The target was a nonstructural protein from Microviridae sp., possibly a single domain of it, and the binder was an antibody Fv. The site combined a helical stretch rich in methionine with nearby strands, loops and several acidic side chains.

Target sequence: MKLTIFSIYDEKAQAFITPFALPQAGMAMRTFADCCNNPEHAFGKHPHDYTLFQIGEFDDETAAITPTKKPLGNGVEFVALELADKQEQLEMTAALDEQEEKTDDVTGTAFPANA

Starting Fv: VH: QVQLPESGPRLVKPSETLSLTCSVSGESISSPVNEWTWIRQHPGKGLEWIGNIYVKGEPNYSPSLKTRLTISIDTSKNQFYLRLNSATAADTAVYYCARNYQGRRRRSSGRIDYAVWGQGTTVTVSS VL: DIVMTQSPLSLPVTPGEPASISCRSSQSLFVADPGTYLDWYLQKPGQSPQLLIYLASNRASGVPDRFSGSGSGTYFTLKISRVEAEDVGVYYCMQTFDDHYTFGQGTKVEIK

The two are predicted to dock like this:
């Protein structure tokens, strides 16, 4: 299987975090967006400080690594647009927290919580 | 509301290039989390994923079509495209464009519009 | 390619009764976060496909709560608690786990 290697540039730390690998870039972008839209996540508190990068490919049969460096976007680009729907606003504080999955728990995620 | 009309020639001759355009209205194609996708459905058959593209990064292609396939995006026109070279009768199908996955709002939103599909366009490859 | 296998391929139903469709993948679709990369679609007669379930168990916006998805790893189930006449059409599972997605063969749901 071929995995894509990612990292996140932390502007305050002036450094990239420890790399991580996923089957495809869409997964990294969606998970990064979830973190950027979570107000209790470090990325959600300061999304402008974090930029997602694709930094390579990894072949798990041969251990071959092909380096690249492609910015996929800054955290502010991943923050969802606000909706003007009153019904949606009334439901926000009550219903999303019942969504079940610990999507705001980033301790077990592919993304580090203390980045 | 978000709409994804497909357009392009309805009849394509064998060996020519099948070219389609998906015009995006009701949202900007520039969001990095949106996945712009082509799907087709042969007559009387199921759905076949063709490929996708993000505004950032490389397109992904179905392995069976990869050697003939190009997917591209033009953010200034709010459009993305399908080109399938060397068309054969086996490429006759209804072609759909779709936007998969709009980035989740912060938890206070409550609504997620995960996928929107076009109405589909029939392309016939015939002499 | 990840092969997606649906069962049954044809499902005659009686309105008001439950229905169940299964989908099996040739490899695990699980990633630790956010979970399981499997979607369910319904294509009603003469219409484009519409998303019912994403990430194995989450209902898409506007989808009635009689639809539910479950499963993990390689085996997944879509359930309709009380079938209505408007639920006829072809149901597809689709994996979004790897960099090229695949659909199941489809399950045609019809009124008996």

All structures and binding outcomes were computed, and none was checked by experiment. Numbering runs sequentially along each chain rather than following an antibody scheme. Binder residues carry the label VH or VL, and unlabelled residues belong to the target. Each mutant was compared with its parent, the best design up to that point.

## VH Y101R

The VH Y101R mutant's predicted grip on the target was no tighter or looser than that of the starting design. VH Tyr101, in CDR-H3, had only grazed Arg30, and the arginine replacing it found no lasting partner. The Fv shifted, so that VH Arg105 gained a salt bridge to Glu82 while VH Arg104 lost its packing against Asp34. Gain and loss may have cancelled, and the starting design remained the parent.

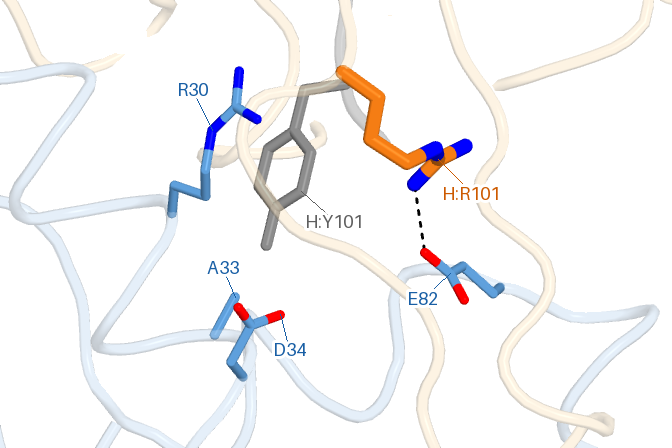
VH Y101R is shown with target Arg30, Ala33, Asp34 and Glu82, with the old side chain in gray, the new one in orange and target residues in blue. Throughout, dashed lines are the polar contacts of just the one model drawn; a bond that most other predictions lack is treated as absent in the text.

## VH Y101L and R104P

Against the parent, VH Y101L with VH R104P likely tied on predicted binding. VH Leu101 brushed Arg30, as the tyrosine had. Further along CDR-H3, VH Arg104 had rested against Asp34, formed a salt bridge with it and made a backbone hydrogen bond to Asn37. The proline only packed against Asn37, and in the altered pose VH Arg106 lost its own packing there.

The contacts did not explain why these losses cost so little, and the two changes could not be judged separately. Neither was kept.

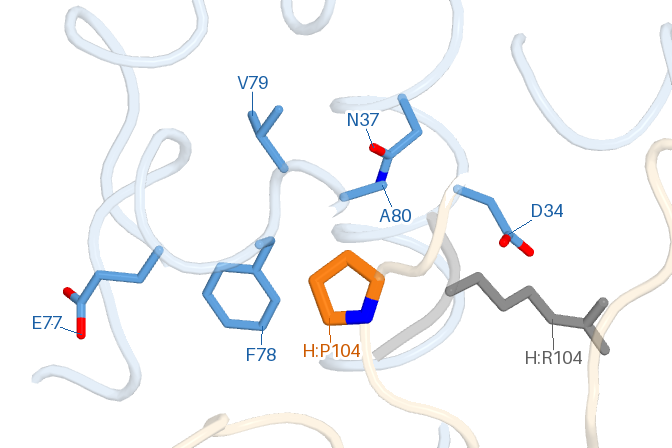
VH R104P is shown with nearby target residues, including Asp34, Asn37 and Phe78.

## VH K56R

Given VH K56R, the model expected improved binding. VH Lys56, in CDR-H2, had formed a salt bridge with Glu77, and arginine preserved it. With the partner unchanged, the contacts alone did not account for the gain. Arginine reaches further than lysine, and its flat guanidinium group can donate several hydrogen bonds, so it may have met the carboxylate with better geometry. This mutant became the parent.

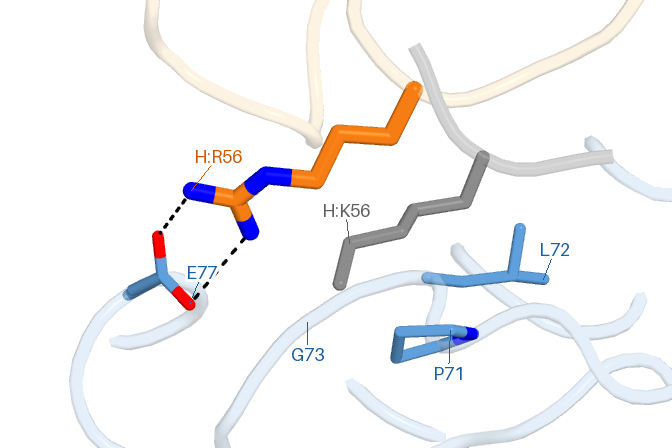
VH K56R is shown with target Pro71, Leu72, Gly73 and Glu77.

## VL D33L

Introduced into the binder, VL D33L compromised the predicted affinity. VL Asp33, in CDR-L1, had lain at the edge of Thr31. Leucine instead packed against Phe111 and Pro112, near the target's C-terminus, and as the Fv moved, VH Arg56 gained a backbone hydrogen bond to Lys70.

These added contacts did not explain the loss. A chain end may be too mobile to offer useful packing, or the aspartate may have helped to shape its own loop. The change was dropped.

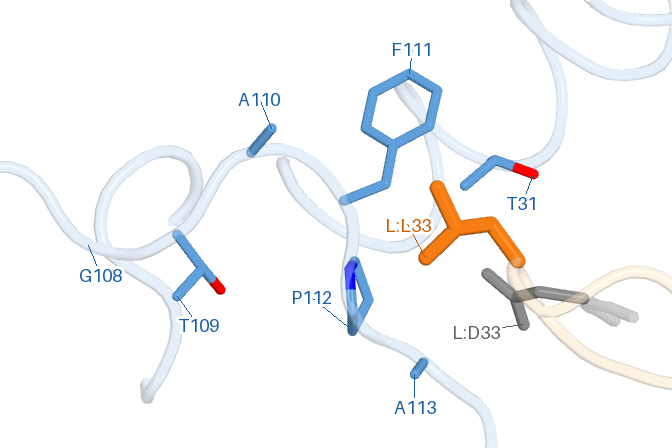
VL D33L is shown with target Thr31 and the stretch from Gly108 to Ala113.

## VH G57V

VH G57V made predicted binding stronger. VH Gly57, in CDR-H2, had no side chain and only skimmed Lys70, whereas valine settled against Ala25 and Met29 on the target helix. The pose adjusted, bringing VH Val33 onto Met29 and giving VH Arg56 a backbone hydrogen bond to Lys70.

A small branched side chain suits such a nonpolar patch, and it probably buried surface that glycine had left uncovered. The change was carried forward alongside VH K56R.

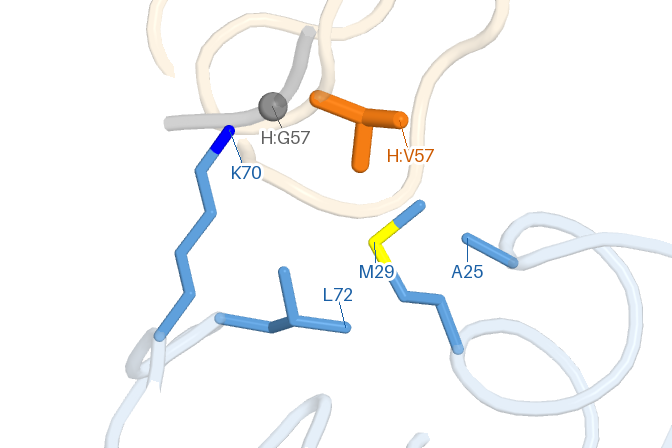
VH G57V is shown with target Ala25, Met29, Lys70 and Leu72.

## VH S31I and VL P34L

With VH S31I and VL P34L together, the modelled grip on the target was tighter than before. In CDR-H1, VH Ser31 had lightly touched Glu77, and isoleucine made no persistent contact. In CDR-L1, VL Pro34 had just reached Thr31, while leucine lay against both Thr31 and Leu22. The pose also moved.

Leucine extends further than proline and offered a plausible hydrophobic partner for Leu22. However, neither change was tried alone, so the credit belonged to the pair. Both entered the parent.

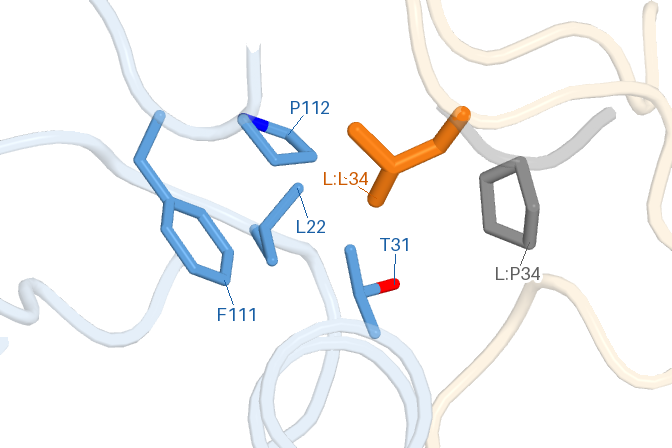
VL P34L is shown with target Leu22, Thr31, Phe111 and Pro112.

## VH R111P

Set against the new parent, VH R111P came out level in predicted binding. VH Arg111, in CDR-H3, had formed a salt bridge with Glu82. Proline held no regular contact, and the Fv repositioned. Exposed salt bridges often contribute little because water competes for both charges, which may have been the case here. The parent kept its arginine.

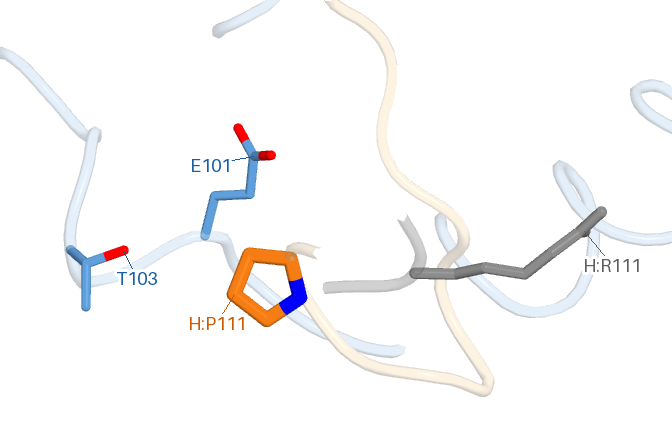
VH R111P is shown with target Glu101 and Thr103, with the old binder laid onto the new pose.

## VH Y54Q

For VH Y54Q, the model expected diminished binding. VH Tyr54, in CDR-H2, had covered Gly26 and Met29 and donated or accepted a hydrogen bond with Arg30. Glutamine made only glancing contact with Gly26 and Met29 and lost that bond. VL Tyr101 gained a hydrogen bond to Gln24, apparently too little to compensate.

A glycine leaves a flat opening on a helix, where an aromatic ring can lie close. A flexible polar side chain probably covered it poorly, and tyrosine was retained.

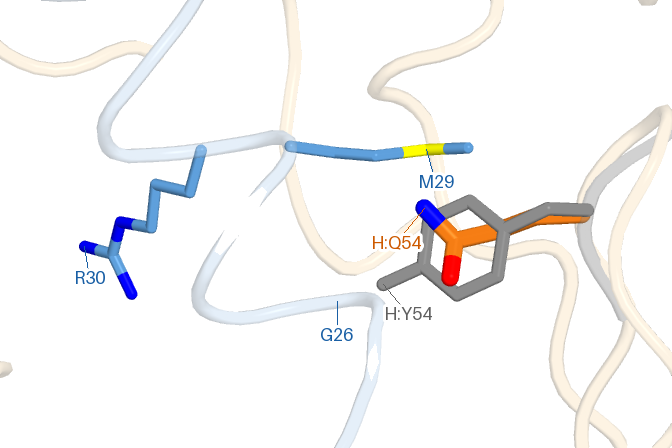
VH Y54Q is shown with target Gly26, Met29 and Arg30.

## VL F97Y

Placed in the binder, VL F97Y conserved the predicted affinity. VL Phe97, in CDR-L3, had rested on Pro23 and Met27, and tyrosine did the same despite a shift in pose. The shared ring seemed to do the work, while the added hydroxyl found no hydrogen-bond partner on the target. The parent was unchanged.

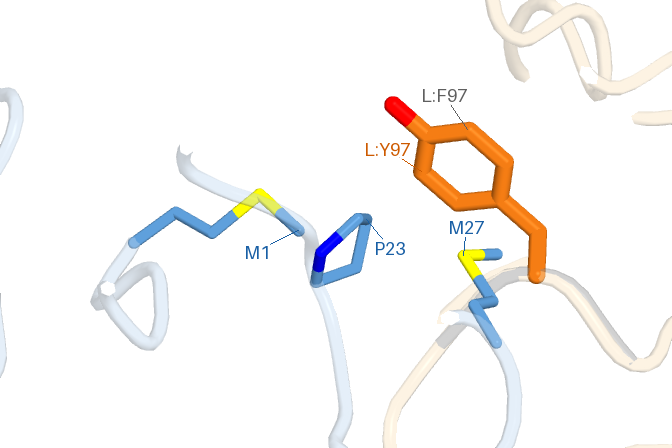
VL F97Y is shown with target Met1, Pro23 and Met27, with the old binder laid onto the new pose.

## VL D98H

VL D98H made no appreciable difference to computed binding. VL Asp98, also in CDR-L3, had been in marginal contact with Gln24. Histidine packed against Met1 instead, and the Fv moved. Contact with the target's first residue may have been too peripheral to matter, and the change was not adopted.

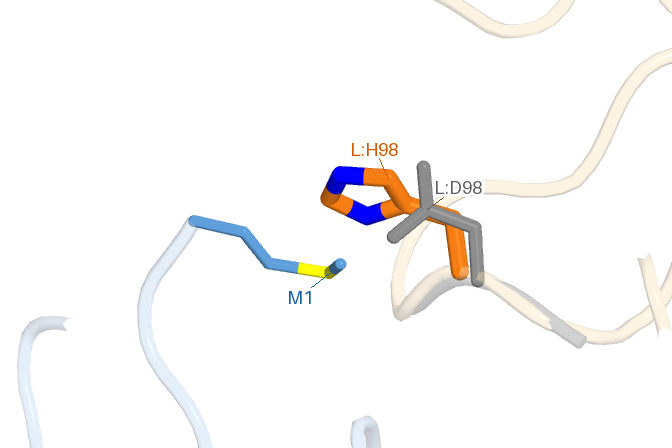
VL D98H is shown with target Met1.

## VH P32V

The VH P32V mutant was predicted to hold the target about as tightly as the parent did. VH Pro32, in CDR-H1, had leaned on Glu77 and Phe78. In the shifted pose, valine kept only the Phe78 contact. Both side chains are small and nonpolar, so covering the phenyl ring was perhaps the main job of this position. Proline stayed.

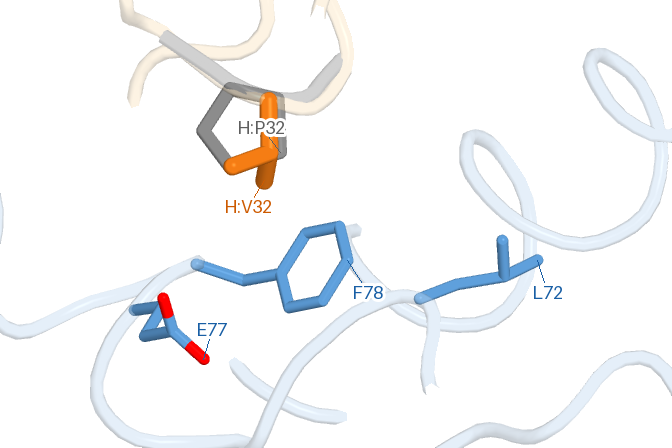
VH P32V is shown with target Leu72, Glu77 and Phe78, with the old binder laid onto the new pose.

## VH R105K

Compared with the parent, VH R105K was a likely tie in modelled binding. VH Arg105, in CDR-H3, had loosely approached Asn37, Glu82 and Asp85, and lysine brushed only Asn37. Elsewhere, salt bridges formed from VH Arg107 to Glu88 and from VH Arg111 to Asp34. This basic loop appeared able to exchange acidic partners with little net effect. The change was left behind.

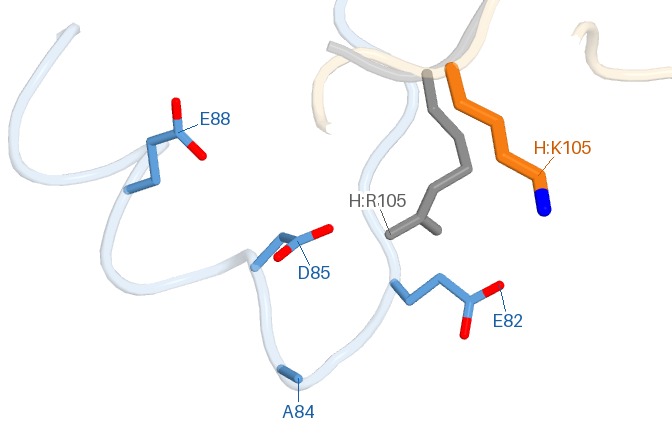
VH R105K is shown with target Glu82, Ala84, Asp85 and Glu88.

## VH Y54M and VL L34I

Given VH Y54M and VL L34I, the model expected weaker binding. VH Met54 still packed against Gly26 and Met29 but lacked the tyrosine's hydrogen bond to Arg30. VL Ile34 kept the leucine's contact with Leu22 and lost Thr31. Although VL Tyr101 gained a hydrogen bond to Gln24, VH Val33 and VH Val57 both came away from Met29, and VH Pro32 from Glu77.

The fit around the helix seemed to have loosened, but the loss could not be assigned to either change alone. Both were discarded.

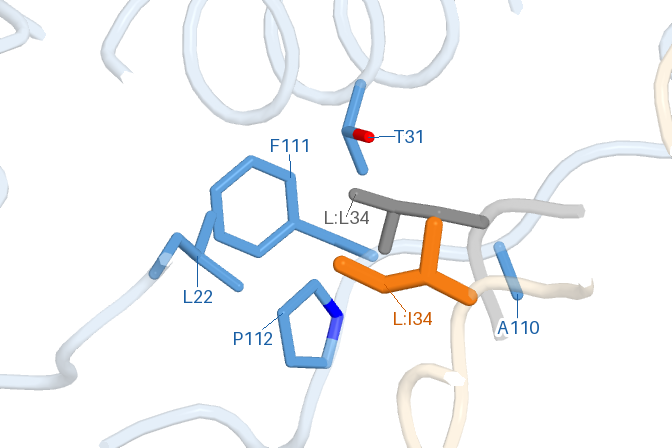
VL L34I is shown with nearby target residues, including Leu22, Thr31 and Phe111.

## VH D113E

Introducing VH D113E left the computed affinity essentially intact. Neither aspartate nor glutamate at this CDR-H3 position stayed in contact with the target. Lengthening the side chain by a methylene preserved its charge and apparently brought no partner within reach. The parent stood.

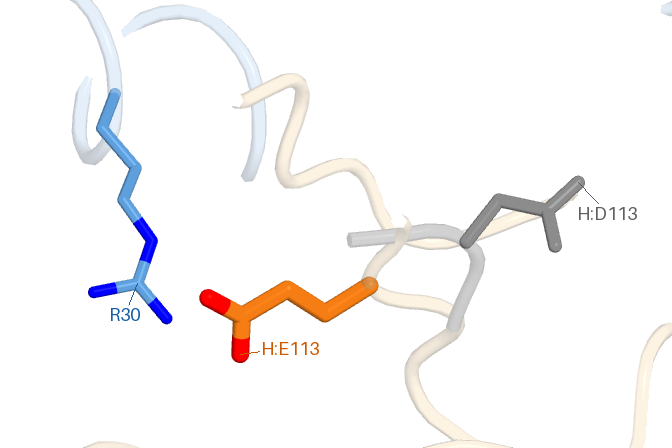
VH D113E is shown with target Arg30, with the old binder laid onto the new pose.

## VL Y37L

VL Y37L made predicted binding weaker. VL Tyr37, in CDR-L1, had packed against Met27, and leucine did so too, but the Fv shifted. VL Leu34 moved from Leu22 onto Met27, VH Val57 left Met29, and VH Glu35 lost its salt bridge to Arg30.

The larger ring may therefore have held the helix in a position that suited both antibody chains. Keeping the local contact did not preserve the wider interface, and tyrosine remained.

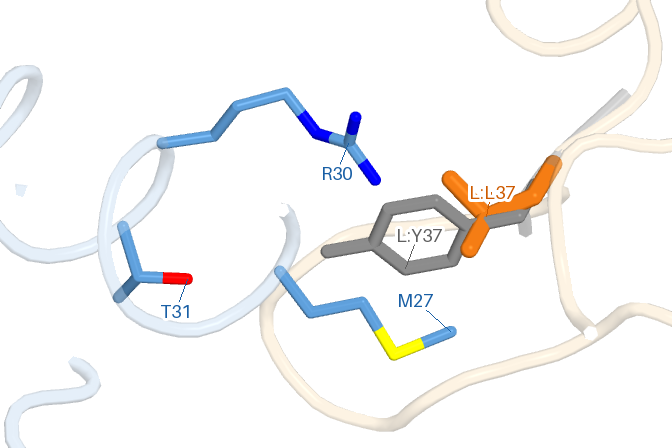
VL Y37L is shown with target Met27, Arg30 and Thr31.

## VH E35K

The VH E35K mutant's predicted grip was far looser than the parent's. VH Glu35, in CDR-H1, had formed a salt bridge with Arg30, and lysine made no stable contact. The reversal removed an attraction and probably placed a positive charge near the arginine. Without a neutral replacement for comparison, those effects could not be separated. Glutamate was kept.

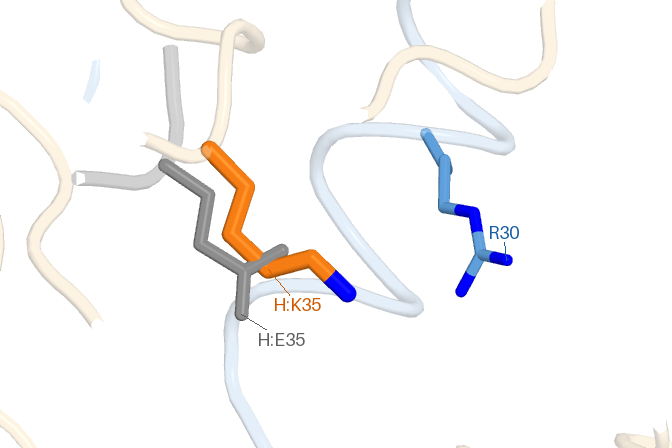
VH E35K is shown with target Arg30.

## VH Y54S

Against the parent, VH Y54S likely lost on predicted binding. Serine only grazed Met29, giving up the tyrosine's packing on the helix and its hydrogen bond to Arg30. It retained a hydroxyl, but evidently on too short a side chain. Together with the glutamine and methionine mutants, this suggested that the position benefited from both a broad ring and a polar tip. The change was not kept.

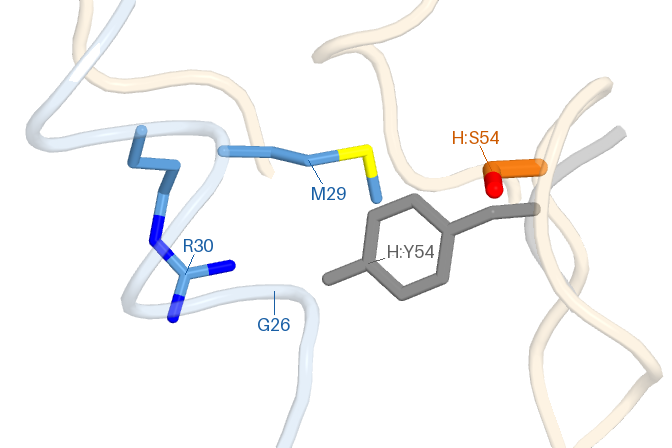
VH Y54S is shown with target Gly26, Met29 and Arg30.

## The resulting design

The best design carried VH S31I, K56R and G57V together with VL P34L. It was predicted to bind far better than the starting Fv, and its interface was modelled with confidence.

Final Fv: VH: QVQLPESGPRLVKPSETLSLTCSVSGESISIPVNEWTWIRQHPGKGLEWIGNIYVRVEPNYSPSLKTRLTISIDTSKNQFYLRLNSATAADTAVYYCARNYQGRRRRSSGRIDYAVWGQGTTVTVSS VL: DIVMTQSPLSLPVTPGEPASISCRSSQSLFVADLGTYLDWYLQKPGQSPQLLIYLASNRASGVPDRFSGSGSGTYFTLKISRVEAEDVGVYYCMQTFDDHYTFGQGTKVEIK

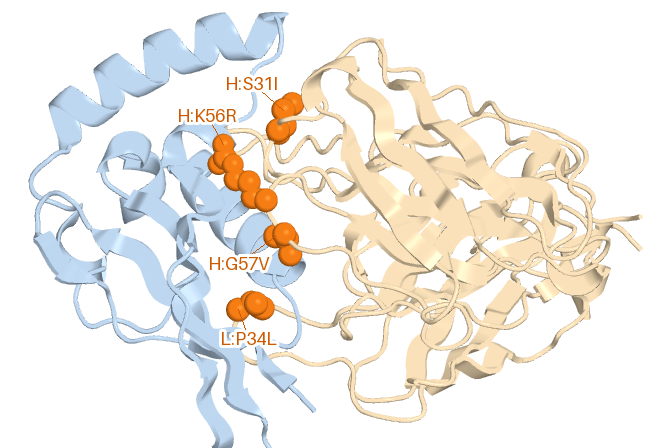
The whole final complex is shown with the target in pale blue, the binder in pale orange and the side chains that differ from the start as orange spheres.

The predictions favored close coverage of the target helix from Ala25 to Thr31. On the VH side, that meant small hydrophobic residues, VH Val33 and VH Val57, against Met29, and VH Tyr54 lying over Gly26. Arg30 called for an acid at VH position 35, accompanied by the hydrogen bond from VH Tyr54. Beside the helix, arginine was preferred to lysine at VH position 56, facing Glu77, and either proline or valine at VH position 32 served against Phe78.

On the VL side, the models favored aromatic rings around Met27, with tyrosine at position 37 and phenylalanine or tyrosine at position 97. VL Leu34 covered Leu22 and Thr31, although its predicted benefit was seen only together with VH Ile31. The CDR-H3 positions tested were tolerant, and their individual salt bridges appeared to matter little.

Above all, the predictions argued against a positive charge at VH position 35. They also disfavored giving up the tyrosines at VH position 54 and VL position 37, or replacing VL Asp33 with a leucine that reached toward the target's tail.